The surface covered by this helical minibinder is a patch of beta strands and adjoining loops on a DUF2845 domain-containing protein from an unclassified Dyella. It mixes nonpolar side chains with threonines and basic residues.

The target sequence is MRRLVLMSVLALASVAAHAASTLRIGSQVLTVGESASRAIQLLGEPSFKEPIETRHGGYVGQRWQYQRENSQVTTLTVIGGKVTKIEELSN

The starting binder sequence is HDIEDVVARLLARLESAKTPEEASDELVDILLEIYDLREDLAAGGSSPEELARLRRLFERFIQRAYQTNEEVLKRLRAQSQ

Folding the sequences together gives this model.
């Protein structure tokens, strides 16, 4: 069973998520491949963190959720200390 | 070796991405598969030295995945200009 099944279920379950290679924060930009430290510098600590595990339960990384203005939610996938995916949820 | 072939096939999926969205999805999947593979190999009862070598090897595979993704995104941006 691959971890893709969990991510697919999340995408089907709620809202249109838009994966992007960049996220604009004011005049600055966060890009996929940048360090997790850079993400914290630009966005601060996430409001919620969820671990990402291998199918054997080994830790791989985290998903970080940020409550943005106007009920927008940004989810960062962080693997190997780097931002791997940026998802914008429109509510 | 079989390990190199597996990783090469994984990275080929990333190189086939048609949009930045596909590239991001594939990168996540590929990294999870690489971590699964490392975990499977580590479970074989290896010595501390063998485990350290395995971790260093897989750090290189992970680095290749991010480098490949950067190249893919650059190509896709150029195509959209």

Every structure and every effect on binding described here comes from computer prediction, with nothing measured.

At the start, the binder's second helix runs from target A19, past K85, T84, I79 and V60, to the loop holding T54, R55 and H56. Its third helix adds contacts alongside. Each candidate makes one or two swaps in the binder and is compared with the template, the best design so far.

## Position 39

What happens when E39Q removes a charge from the second helix? Predicted affinity decreases sharply. E39 hydrogen-bonds to target T54 and rests against T54 and H56, whereas the glutamine version finds no reliable binding pose. Since the side chains are similar in size, the carboxylate probably matters beside this basic loop.

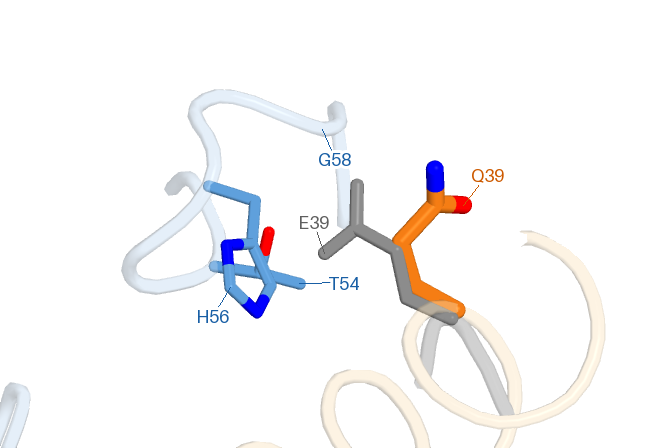
E39Q, overlaid on the earlier design's pose, is shown near target T54, H56 and G58, with the old side chain gray, the new one orange and the target's residues blue. Only one of the repeated predictions is pictured each time, with dashes for its possible hydrogen bonds; the description keeps to bonds found in a majority of the models.

## Positions 20 and 27

How do P20I and L27N fare together in the second helix? The modelled interaction gets stronger, and this candidate becomes the template. Proline only grazed target S21, while isoleucine settles against target A20. N27 keeps leucine's contact with target T84 and adds a hydrogen bond to its backbone, as an amide can at a strand's edge. Farther along, binder D36 gains a salt bridge to target R55. Either swap could be responsible.

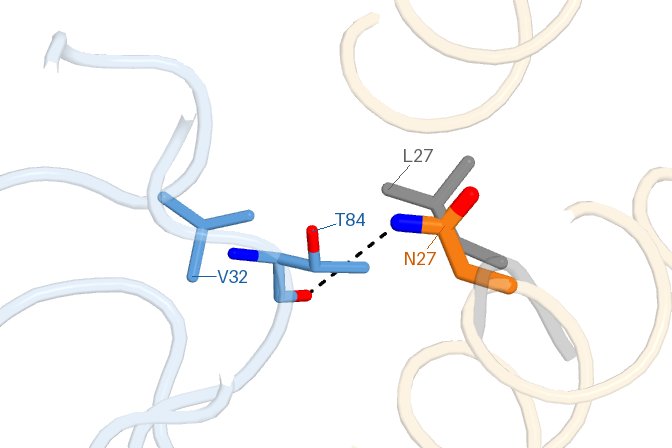
L27N is shown with target V32 and T84.

## Positions 36 and 52

Does pairing D36S with A52E change anything? The pair is predicted to be tolerated, with no clear gain, so the template stays. Serine gives up the salt bridge to target R55 but still touches and hydrogen-bonds to that residue, which may compensate. Binder position 52, in the third helix, has no lasting target contact in either form.

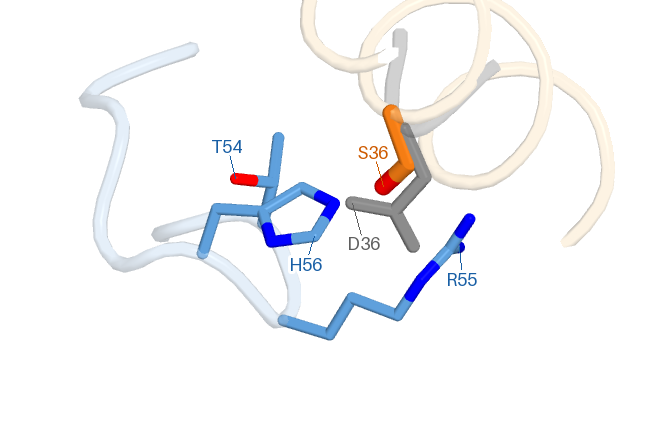
D36S is shown with target T54, R55 and H56.

## Positions 21 and 69

What comes of E21N in the second helix with N69D in the third? The candidate ranks far worse and has no dependable pose. In the template, E21 lies against target A19 and N69 just brushes target V32. These light contacts do not explain so large a drop.

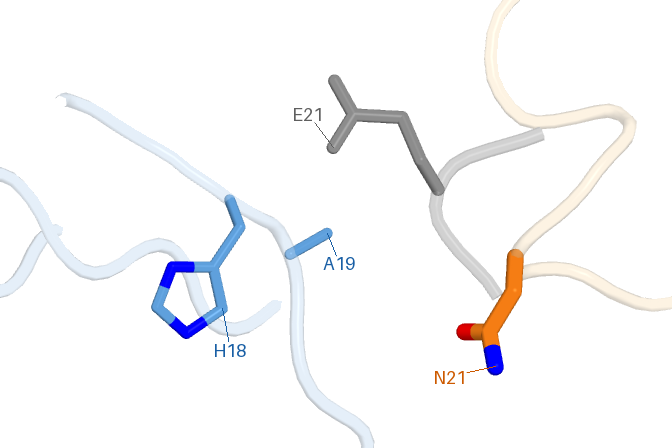
E21N, overlaid on the earlier design's pose, is shown near target H18 and A19.

## Positions 25 and 40

What do D25E and D40I do to the second helix's grip? Predicted affinity is about unchanged, and neither is kept. E25 preserves the salt bridge to target K85 but comes near the like-charged target E87. I40 trades a salt bridge to target R55 and a hydrogen bond to H56 for packing against H56. Binder D36 now hydrogen-bonds to that histidine, perhaps offsetting the loss.

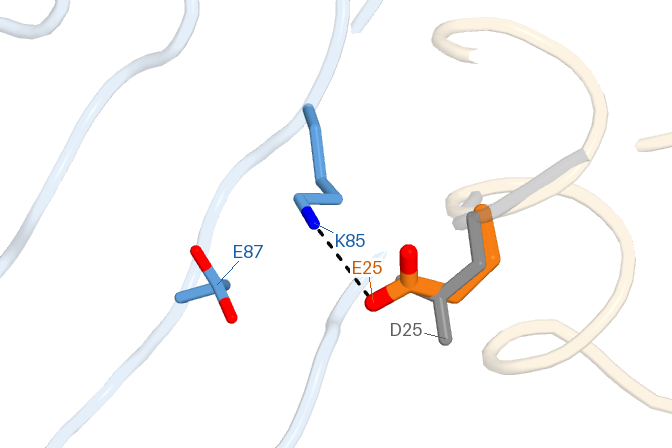
D25E is shown with target K85 and E87.

## Positions 21 and 69 again

How does the binder respond to E21I with N69G? The pair is predicted to be very damaging. No trustworthy pose emerges to compare with the template's contacts at target A19 and V32. Glycine may loosen the third helix, but both pairs tried here also remove E21, so the cause stays open.

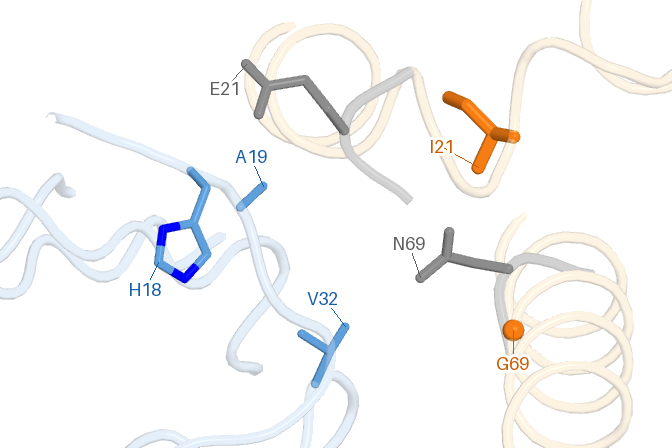
E21I and N69G, overlaid on the earlier design's pose, are shown near target H18, A19 and V32.

## Positions 21 and 24

Now suppose E21Q comes with S24D, a helical turn away: what follows? The modelled interaction gets much weaker. Q21 still meets target A19 and D24 still meets K85, without forming a salt bridge. However, binder I20 leaves target A20, and N27 loses its bond to the target T84 backbone. This end of the helix seems to sit less snugly, through either swap or both.

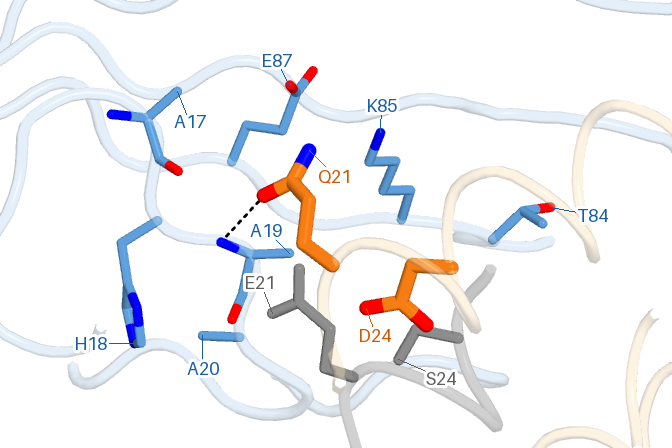
S24D and E21Q are shown with target A17, H18, A19, A20, T84, K85 and E87.

## Positions 73 and 77

What is the effect of L73A and R77M in the third helix? They are expected to hurt. L73 rests on target V32, a contact alanine loses, while binder position 77 only skims target S21 before and after. Lost nonpolar contact is the likelier cause, though it is not isolated.

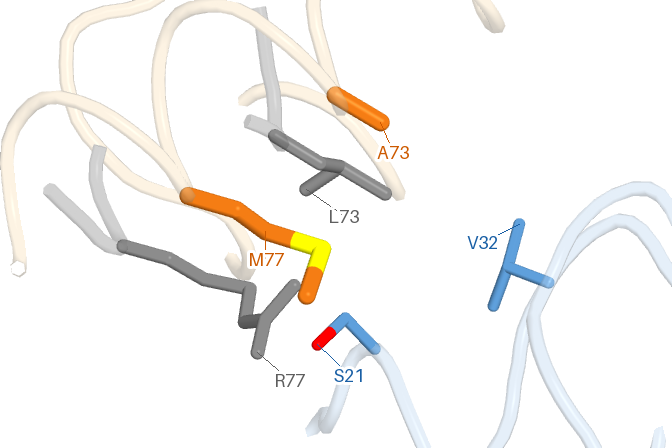
L73A and R77M are shown with target S21 and V32.

## Positions 20 and 24

Where does I20L with S24W leave the design? It ranks far below the template, without a credible pose. I20 had rested on target A20, and S24 against target K85. Tryptophan may be too large for serine's place, though the leucine could also contribute.

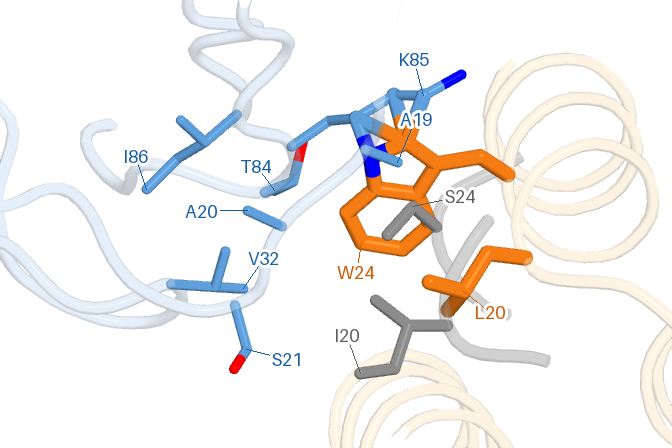
S24W and I20L are shown with target A19, A20, S21, V32, T84, K85 and I86.

## Positions 24 and 36

What about two tyrosines, S24Y and D36Y? Predicted affinity falls steeply, and the pose becomes uncertain. One ring replaces the small serine beside target K85, and the other removes the aspartate that pairs with target R55. Losing that charge was tolerated in the D36S candidate, so bulk at one or both sites is the more plausible problem.

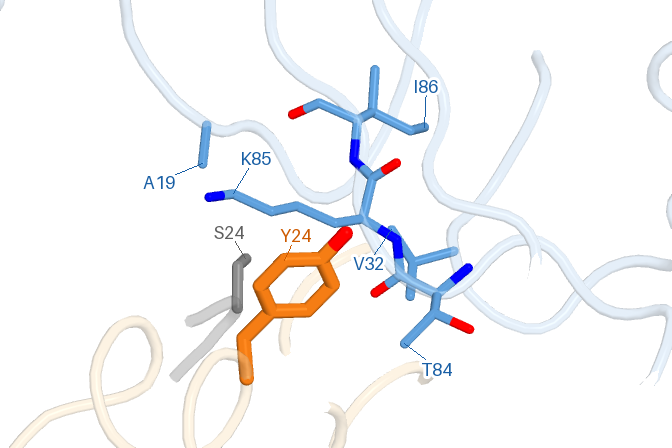
S24Y, overlaid on the earlier design's pose, is shown near target A19, V32, T84, K85 and I86.

## Position 32

Does L32I, midway along the second helix, make a difference? It ranks about level with the template and is set aside. Leucine makes only glancing contact with target I52 and V60, while isoleucine packs against I52. Binder N27 loses its hydrogen bond to the target T84 backbone, possibly cancelling any gain.

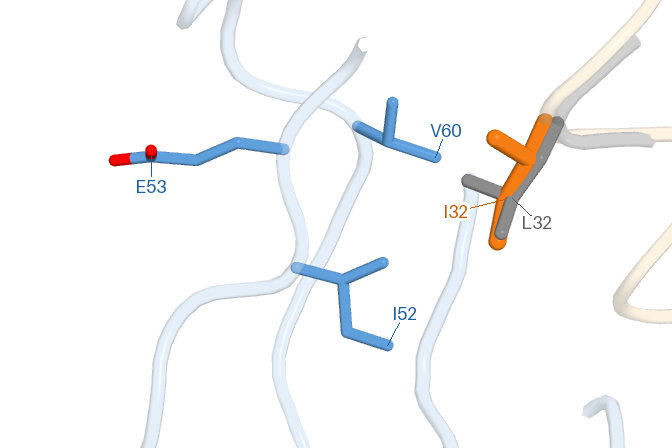
L32I is shown with target I52, E53 and V60.

## Positions 35 and 39

What if Y35I and E39Y move the tyrosine one turn along? This is expected to hurt badly. Y35 covers target V60 and I79, but isoleucine touches T54 and V60, leaving I79. Y39 lies against target H56 and G58 without glutamate's hydrogen bond to T54. Binder I20 and N27 also lose contacts. The result fits a need for E39, though losing Y35 may matter too.

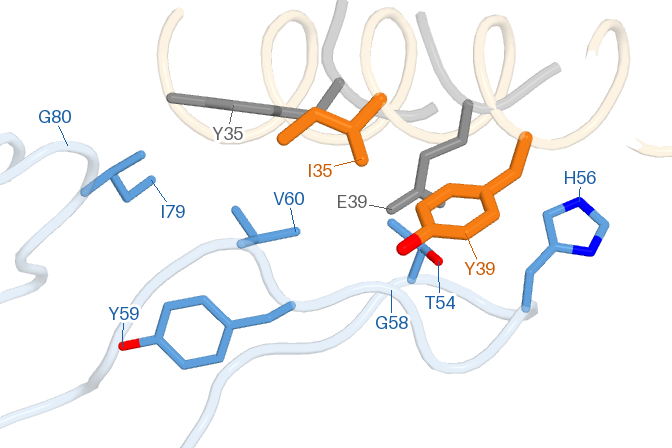
Y35I and E39Y are shown with target T54, H56, G58, Y59, V60, I79 and G80.

## Positions 28 and 73

How do V28N and L73I play out? The modelled interaction weakens greatly, and no convincing pose remains. V28 nestles among target T77, T84 and K85, where a polar amide might be buried without partners. Isoleucine also reshapes the side chain that met target V32, so the blame cannot be assigned.

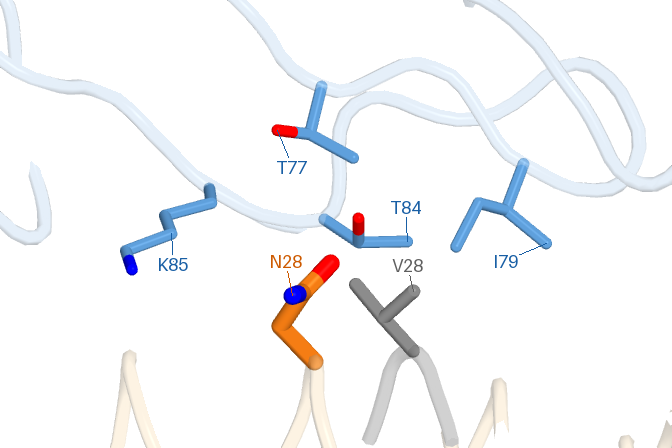
V28N is shown with target T77, I79, T84 and K85.

## Position 73

What does L73F do alone? Predicted affinity increases, making this the new template. Phenylalanine keeps leucine's contact with target V32 and also reaches target S21, against which binder R77 now packs. A broad ring probably covers this spot better than alanine, leucine or isoleucine can.

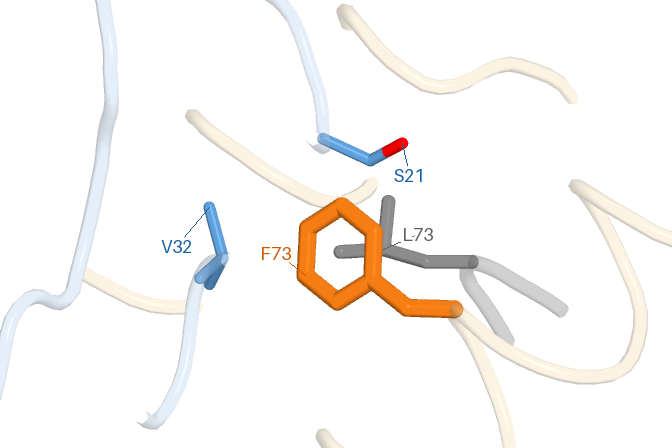
L73F is shown with target S21 and V32.

## Position 28

And what of V28M alone? It is predicted to be severely damaging. Valine's fit among target T77, T84 and K85 gives way to an unresolved pose. Methionine is nonpolar too, but longer and unbranched, so taken with V28N this suggests a site that needs both compact shape and nonpolar character.

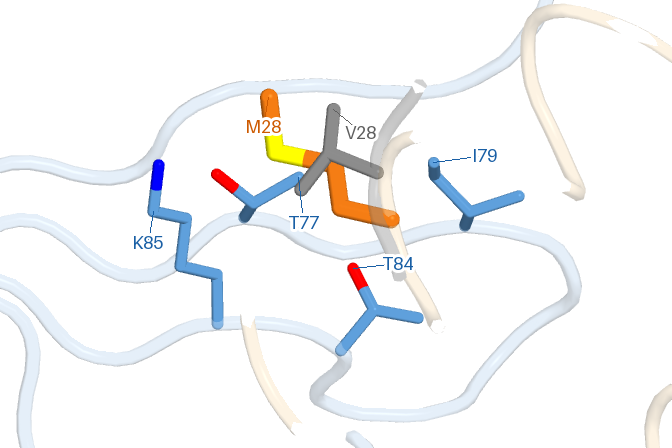
V28M is shown with target T77, I79, T84 and K85.

## Positions 20 and 69

How does I20V combine with N69D? The candidate ranks much worse. I20 now spans target A20 and S21, but the shorter valine keeps only A20. D69, like asparagine, hardly meets target V32. Binder E21 and N27 lose their hydrogen bonds to the target backbone at A19 and T84. Either reduced packing or the added charge could be behind this.

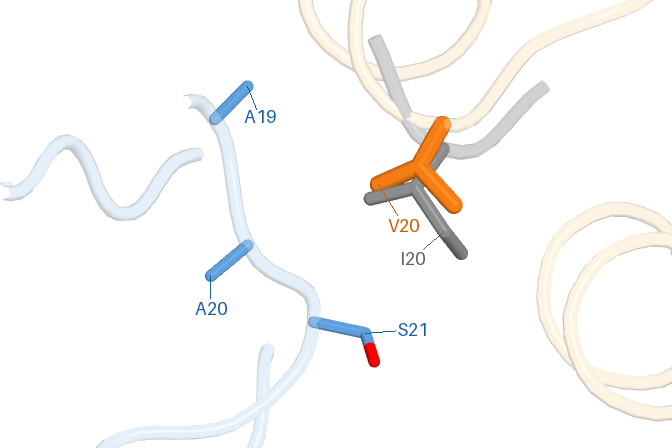
I20V is shown with target A19, A20 and S21.

## Positions 20 and 39

What results from the conservative swaps I20L and E39D? Predicted affinity drops a long way. D39 retains glutamate's contacts with target T54 and H56. L20 keeps target S21 but loses A20, while binder E21 loses its bond to target A19 and R77 leaves S21. The contact losses cluster around position 20, although the shorter acid may also strain the fit.

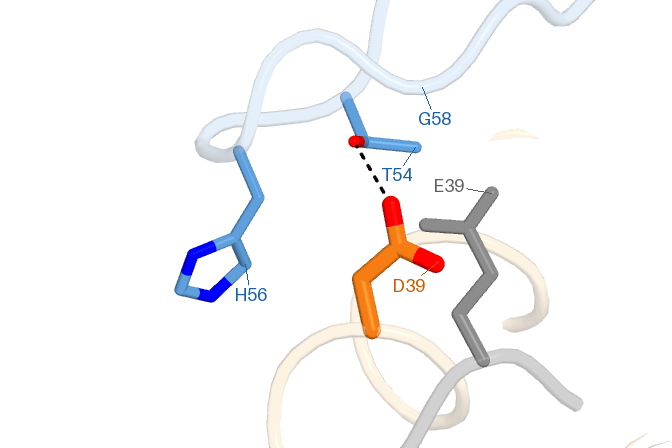
E39D is shown with target T54, H56 and G58.

## Position 24

What does S24W do by itself? The modelled interaction becomes far weaker, with no settled pose. This swap is therefore sufficient for a large predicted loss. Serine sits close against target K85, and the aspartate, tyrosine and tryptophan results all fit a space too tight for larger side chains.

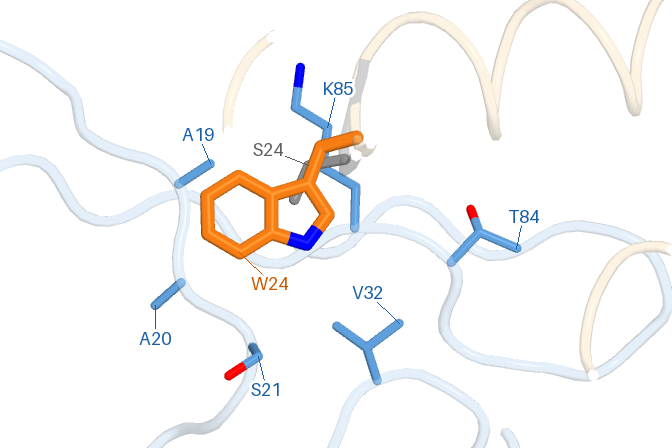
S24W is shown with target A19, A20, S21, V32, T84 and K85.

## Positions 3 and 32

What happens when I3P, in the first helix, accompanies L32I? The pair is predicted to be advantageous, and both swaps are kept. Position 3 makes no sustained target contact either way. Leucine and isoleucine both pack against target I52 in this template, and binder Y35 gains contact with target I79. L32I alone was neutral in an earlier template, and the contacts do not show which swap helps.

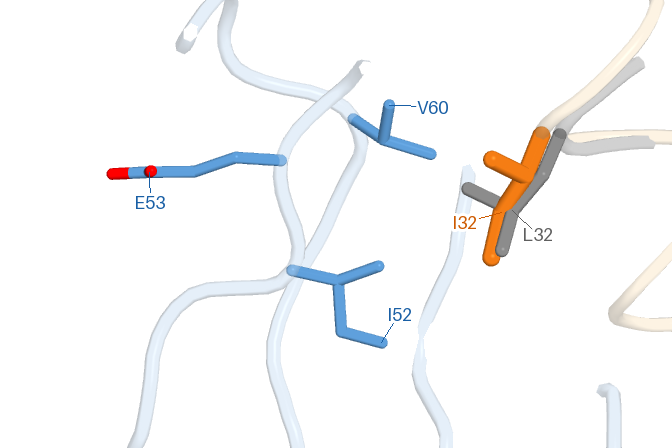
L32I is shown with target I52, E53 and V60.

## What the predictions favor

The best design overall carries I3P, P20I, L27N, L32I and L73F. It ranks far better than the start, and its interface is predicted with confidence.

Its sequence is HDPEDVVARLLARLESAKTIEEASDENVDILIEIYDLREDLAAGGSSPEELARLRRLFERFIQRAYQTNEEVFKRLRAQSQ

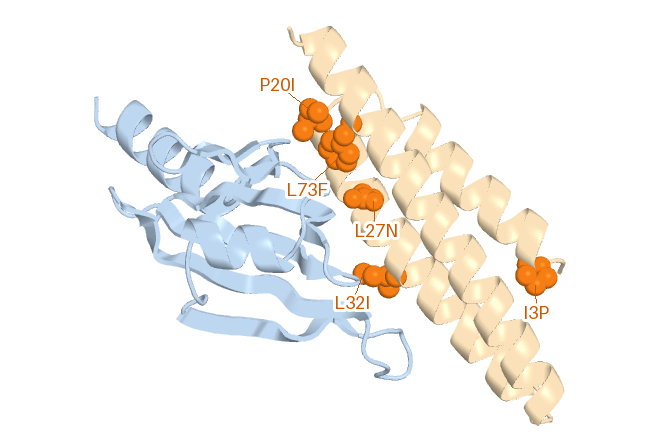
The whole final complex is shown with the target pale blue, the binder pale orange and the side chains that differ from the start as orange spheres.

The predictions favor a second helix that lies close along the target's strands. At one end, binder I20 covers target A20 and S21, while E21 and N27 hydrogen-bond to the backbone at A19 and T84. Small S24 and acidic D25 meet target K85, and compact, nonpolar V28 fits against T77 and K85. In the middle, binder L31, I32 and Y35 supply nonpolar cover for target I79, I52 and V60.

At the target's T54, R55 and H56 loop, glutamate is favored at binder position 39, while the acids at 36 and 40 each appear replaceable. From the third helix, an aromatic ring at 73 is favored over target S21 and V32, and Y66 hydrogen-bonds to the target I79 backbone.

The clearest things to avoid are bulk at binder position 24, a longer side chain at 28 and loss of the charge at 39. Replacing I20, E21, Y35 or N69 also looks risky, though that evidence comes only from paired swaps.